Mutational analysis of a nanobody designed against SigV

The target is SigV, a bacterial RNA polymerase sigma factor. The site considered here is a helical surface that mixes aromatic and aliphatic side chains with polar and charged ones.

Target sequence: MIMNVYLVYQKYNKDFVSFAKSITYNEDRAVDLVQDTYVAALEREEIFANMNEYQIKGWFFTTIKNKNIDNIRKQAKLTYLENDEIFEGYGDFEESAVIRILLEKLPPNNRRVLLLKYKMSLNSSEIGKILGISPSTVRSRLSASLKILKNRLWEE

Starting nanobody (VHH) sequence: QVQLVESGGGSVQAGGSLRLSCAASGNTSSLKGMGWFRQGPGKEREGVASIIRSIGMTYYTDSVKGRFTISQDNAKNTIYLQMNSLKPEDTAMYFCAGRERYSRRMLGPEKYDYWGRGTQVTVSS

Computed backbone of the complex, before any changes:
Amino acid sequence: MIMNVYLVYQKYNKDFVSFAKSITYNEDRAVDLVQDTYVAALEREEIFANMNEYQIKGWFFTTIKNKNIDNIRKQAKLTYLENDEIFEGYGDFEESAVIRILLEKLPPNNRRVLLLKYKMSLNSSEIGKILGISPSTVRSRLSASLKILKNRLWEE
Amino acid sequence: QVQLVESGGGSVQAGGSLRLSCAASGNTSSLKGMGWFRQGPGKEREGVASIIRSIGMTYYTDSVKGRFTISQDNAKNTIYLQMNSLKPEDTAMYFCAGRERYSRRMLGPEKYDYWGRGTQVTVSS
């Protein structure tokens, strides 16, 4: 059976939307992200001619993830150029009030790294590319951020 | 050239239902997407629902999610809009639109190449 974008949509759309929700934390942005991915697939449908079902599914998950990283990178540039608070542009994420209050007490650089790691499910290399810093600097900032949050939680 | 003809508009009480149809004719093989737009008095035309013809993927504006359903019959080159649980704020002229290119913003009216003349939907309280 030849897999095409129609069959992929019919079989896997729920999985793609669920994955997109897990990395954007926003249903509308998740839907837009998946939509952009189908448009990209339809524009280049010939790339699937020699792929099996699992390779096509993997292409979609990878493309969704990469488009989200590109969106974050673009948003980070705009926020940096206008002000130095990158995650103010992601304040539409649904999260607990407690977590938001704790994150607001972090230095902006530490907050950026923590949010990219745990809200966006990015690894240190990906975070480094977005922020223009080394992966070792990312890991150092993550460690420092976790210490600050741990100390704050004990100060309740 | 593509021609789009809407039908099924009318008046209905709040909570009621209507089904709009839009038949496409002409060079319909060029259409990648079709959709429904609406324009209330003194307002800009806004996207309501759209569909990618090749895969059947649908898009809805937030205010109609769960109440409206877009569907297609590609053998008849026709799309439908099933409108349930209608509210007075749904009152508008409803337009069918068609597009020849894939692009982002499937509900952006500036992305659509062909337009019908519209059909009036009026919802009384």

Residues are numbered sequentially along each chain, not by an antibody scheme. All structures and effects on binding are computed, and confirming them would take experiments. Each variant is made from, and compared with, the best design so far, called the parent sequence. The starting nanobody has no reliably predicted placement on SigV.

1. With I52A in CDR2, the modelled interface deteriorates. Alanine removes most of a branched hydrophobic side chain, but neither design is placed reliably enough for contacts to explain the loss. The binder keeps Ile52.

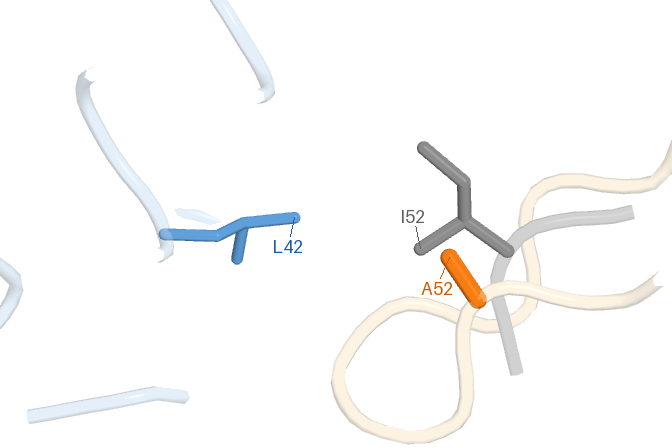
I52A near target Leu42, with the old side chain in gray, the new one in orange and the target in blue. These views use one predicted model apiece and draw its polar contacts as dashes; some don't hold up in repeat predictions, and the text doesn't count them.

2. G56R in CDR2 and Y102P in CDR3 are together predicted to be damaging. The binding position remains unresolved. Replacing glycine and introducing proline can each restrict a loop's backbone, but their effects cannot be separated here, and neither mutation is kept.

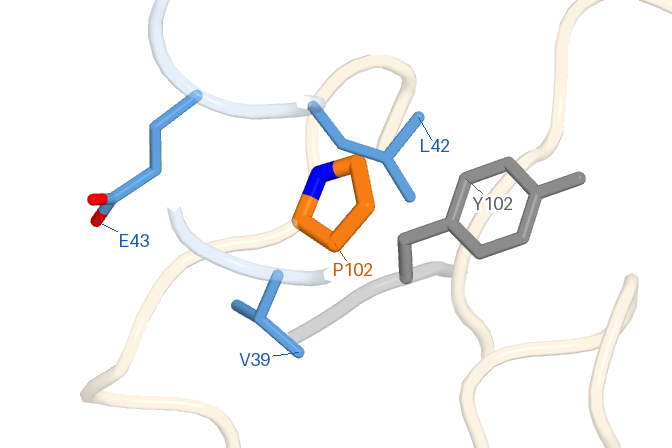
Y102P with target Val39, Leu42 and Glu43.

3. The K111E variant, altered in CDR3, is predicted to bind more tightly. The nanobody now adopts a defined position on SigV, although its Glu111 makes no consistent contact there. The charge reversal may act indirectly, through loop conformation or overall electrostatics. This variant becomes the parent sequence.

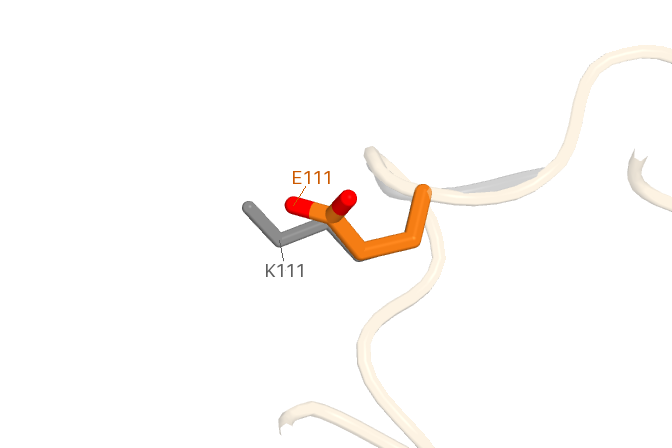
K111E, with the earlier binder superimposed on the variant's pose and no target residue near enough to draw.

4. Y102L in CDR3 is predicted to weaken binding. Binder Tyr102 rests against target Leu42 in the parent sequence, whereas the leucine variant cannot be placed with confidence. Hydrophobicity alone therefore seems insufficient, and the flat ring or its hydroxyl may matter. Tyrosine is retained.

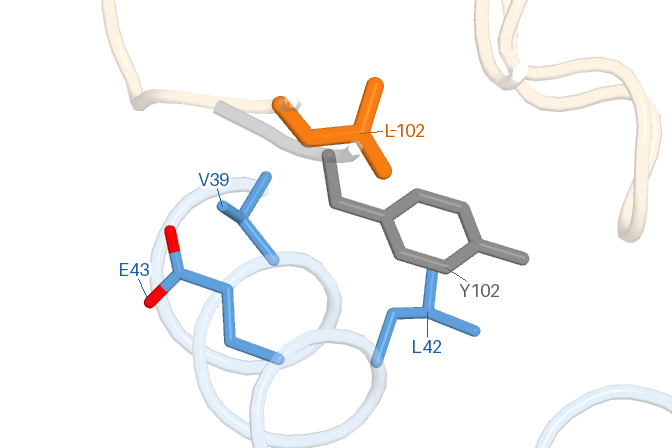
Y102L beside target Val39, Leu42 and Glu43.

5. R104W in CDR3 is predicted to be severely damaging. Binder Arg104 lies near target Lys67, a potentially repulsive pairing of positive charges. Tryptophan removes that pairing, yet the complex loses its defined arrangement. A rigid, bulky ring may fit poorly where a flexible polar chain lay, and the mutation is dropped.

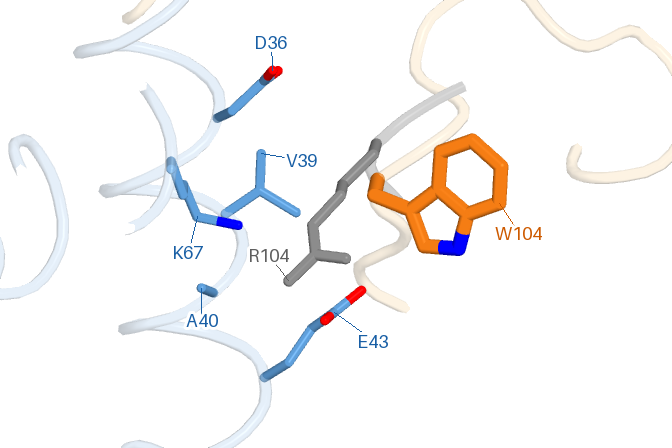
R104W among target Asp36, Val39, Ala40, Glu43 and Lys67.

6. When Y102R and S103N are combined in CDR3, the modelled interface deteriorates sharply. In the parent sequence, Tyr102 lies against target Leu42 and Ser103 grazes target Val39, while the variant has no dependable binding position. Loss of the aromatic contact is a plausible contributor, but neither mutation is tested alone. Both are discarded.

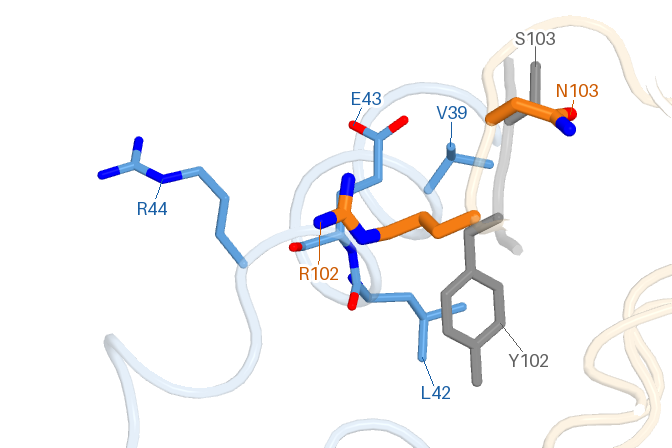
Y102R and S103N superimposed on the earlier design's pose, with target Val39, Leu42, Glu43 and Arg44.

7. The R104E variant is predicted to bind far more weakly. Glutamate might be expected to attract target Lys67, which sits close to binder Arg104, but the nanobody instead loses its settled placement. The nearby target residues Asp36 and Glu43 are acidic, so the patch as a whole may suit a positive side chain. Arginine stays.

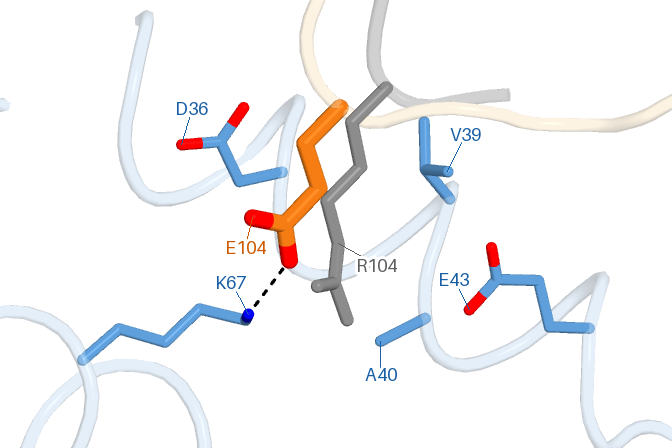
R104E among target Asp36, Val39, Ala40, Glu43 and Lys67.

8. T58N in CDR2 is predicted to be tolerated, with essentially no change. Binder Thr58 forms a backbone hydrogen bond with target Gln35, whereas Asn58 has no persistent target contact, suggesting that this bond contributes little. The parent sequence is unchanged.

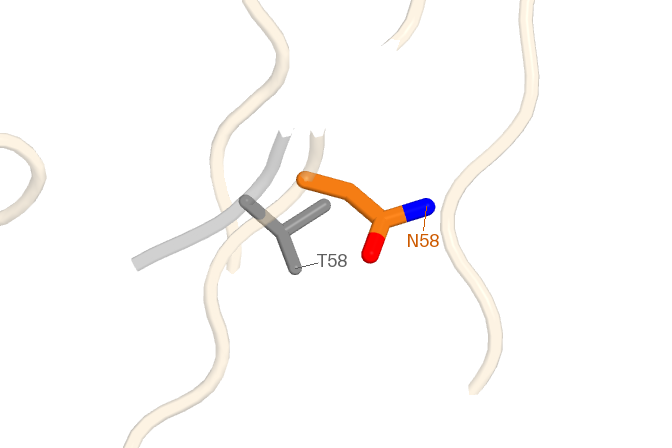
T58N, with no target residue near enough to draw.

9. With S54A in CDR2 and R99L in CDR3, the modelled interface improves greatly. The contacts do not explain why: binder residue 54 only brushes target Tyr6 and Leu42 before and after, and residue 99 has no stable target contact in either form. Both mutations reduce polarity and might help organize the loops, but neither can be credited alone. Both enter the parent sequence.

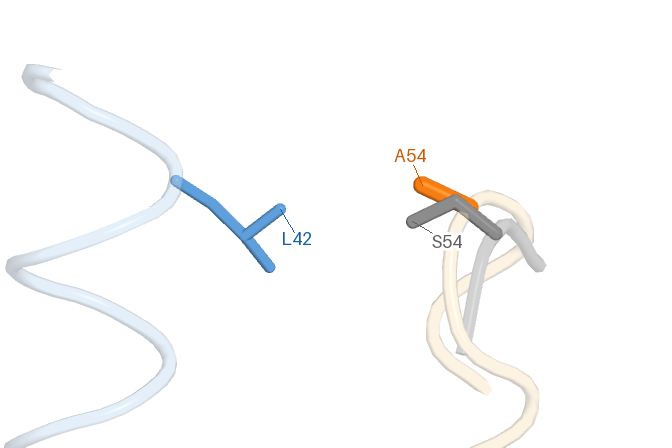
S54A near target Leu42.

10. M106F in CDR3 is predicted to be damaging. Neither side chain engages the target consistently, so direct contacts offer no explanation. The stiffer ring might disturb the loop's own packing. The binder keeps Met106.

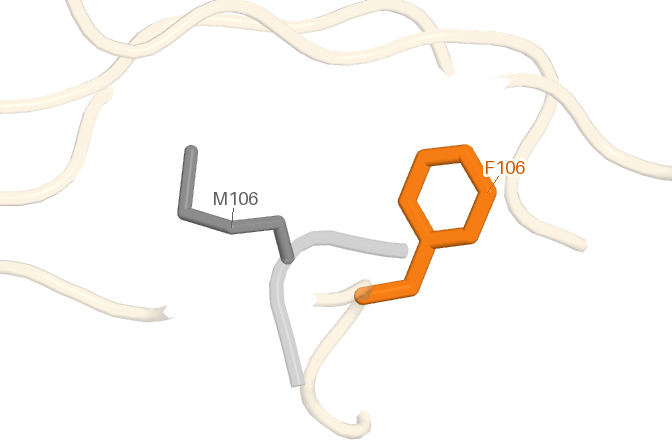
M106F, with the earlier binder superimposed on the variant's pose and no target residue within drawing range.

11. Y102W is predicted to make binding much weaker. Binder Tyr102 now sits against both Leu42 and Glu43 of the target, and with tryptophan no reliable complex emerges. Taken with the leucine variant, this suggests a need for tyrosine's particular size and polar tip, which a larger aromatic ring does not meet. Tyrosine remains.

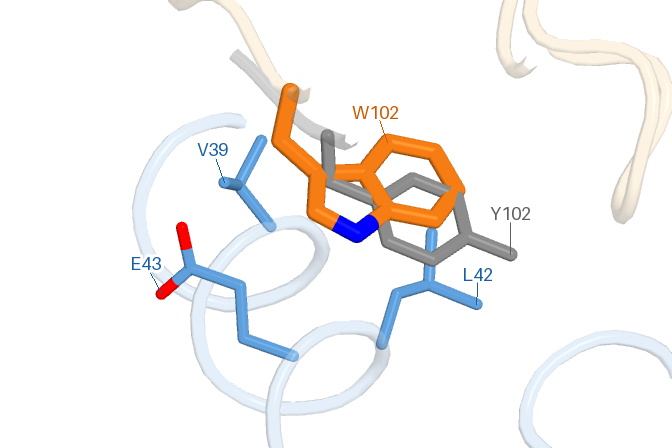
Y102W beside target Val39, Leu42 and Glu43.

12. Pairing T58N with Y59F in CDR2 makes the modelled interface deteriorate. Binder residue 58 loses what is by now a marginal contact with target Gln35, while Phe59 leans on that glutamine as Tyr59 did. The earlier tolerance of T58N points toward the missing tyrosine hydroxyl, but that comparison used a different parent sequence, so the cause is uncertain. Neither mutation is kept.

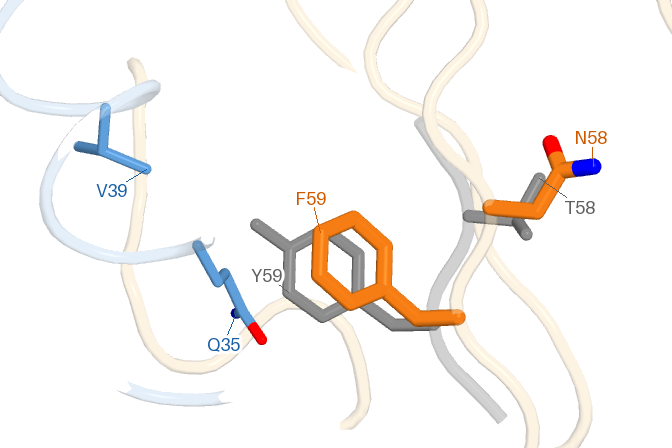
T58N and Y59F with target Gln35 and Val39.

13. M57F in CDR2 is predicted to be highly damaging. Phenylalanine meets the same target residues as methionine, namely Tyr9, Gln35 and Tyr38, but binder Ile55 loses its packing against target Tyr9 and Tyr38. The rigid ring appears to displace a neighbour that flexible methionine accommodates. The binder retains Met57.

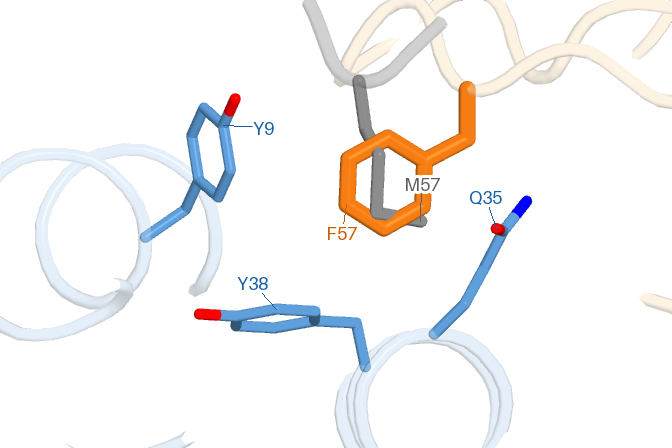
M57F with target Tyr9, Gln35 and Tyr38.

14. With I52Y, the modelled interface deteriorates markedly. Binder residue 52 trades hydrophobic contact with target Leu42 for a hydrogen bond to target Gln35. That glutamine also gains a hydrogen bond with binder Tyr59 and a backbone hydrogen bond with binder Arg104, but loses its packing with binder Met57. The added polar interactions apparently fail to compensate for the lost packing, and the mutation is dropped.

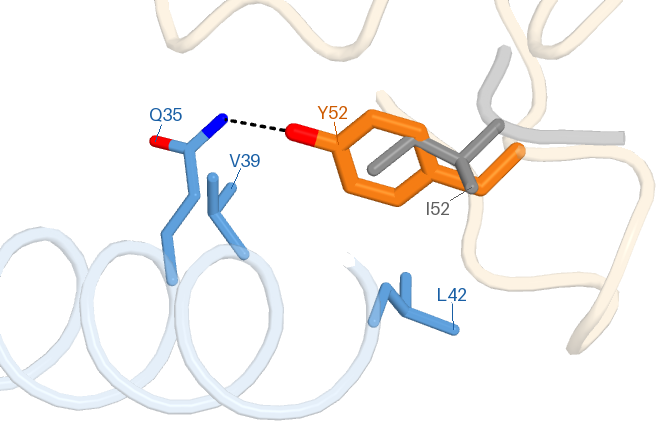
I52Y with target Gln35, Val39 and Leu42.

15. I52V is predicted to be advantageous. Valine, one carbon smaller than isoleucine, makes only light contact with target Leu42, while binder Arg104 gains packing against target Val39 and comes close to target Lys67 again. A small trim may let CDR3 settle while preserving a branched hydrophobic side chain, which alanine and tyrosine both give up. The mutation is carried forward.

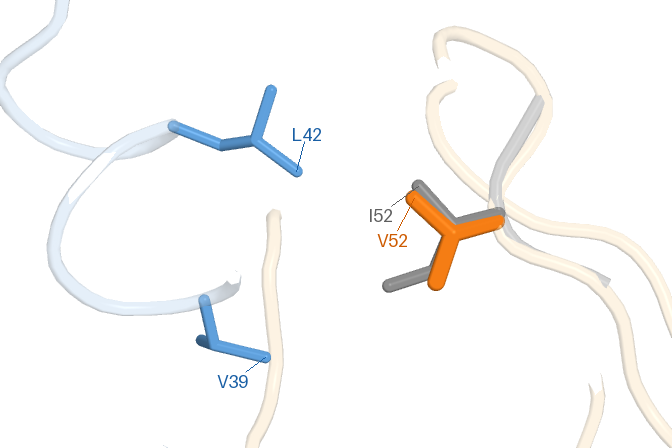
I52V with target Val39 and Leu42.

The best design overall is variant 15, which carries I52V, S54A, R99L and K111E. It is predicted to bind far more tightly than the starting nanobody, although confidence in its modelled interface is only moderate.

Final sequence: QVQLVESGGGSVQAGGSLRLSCAASGNTSSLKGMGWFRQGPGKEREGVASIVRAIGMTYYTDSVKGRFTISQDNAKNTIYLQMNSLKPEDTAMYFCAGLERYSRRMLGPEEYDYWGRGTQVTVSS

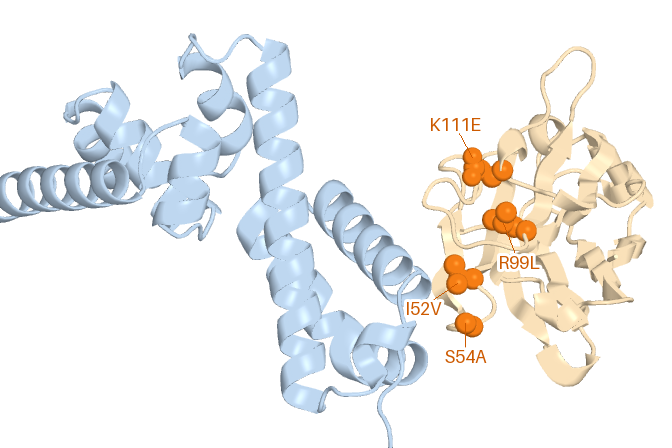
The final complex, with SigV in pale blue, the nanobody in pale orange and side chains that differ from the start as orange spheres.

The predictions favor a binder that covers this helical surface with closely fitted, largely hydrophobic contacts. In CDR2, aliphatic Ile55, which is never varied, nestles against target Val5, Tyr6, Tyr9, Tyr38 and Leu42. Beside it, flexible Met57 reaches target Tyr9, Gln35 and Tyr38. Binder Tyr59 also lies against target Gln35, and binder Thr58 adds a seemingly dispensable backbone hydrogen bond to it. In CDR3, tyrosine is preferred at position 102, against target Leu42 and Glu43. Arginine is preferred at position 104, against target Asp36 and Val39, despite the like charge of target Lys67.

Around these contacts, the models favor a binder with compact, branched Val52, with Ala54 and Leu99 as a pair, and with Glu111, although none makes more than light contact with SigV. They disfavor larger aromatic replacements at binder positions 52, 57, 102, 104 and 106, leucine at 102, charge reversal at 104, and new hydrogen bonds gained at the expense of existing packing.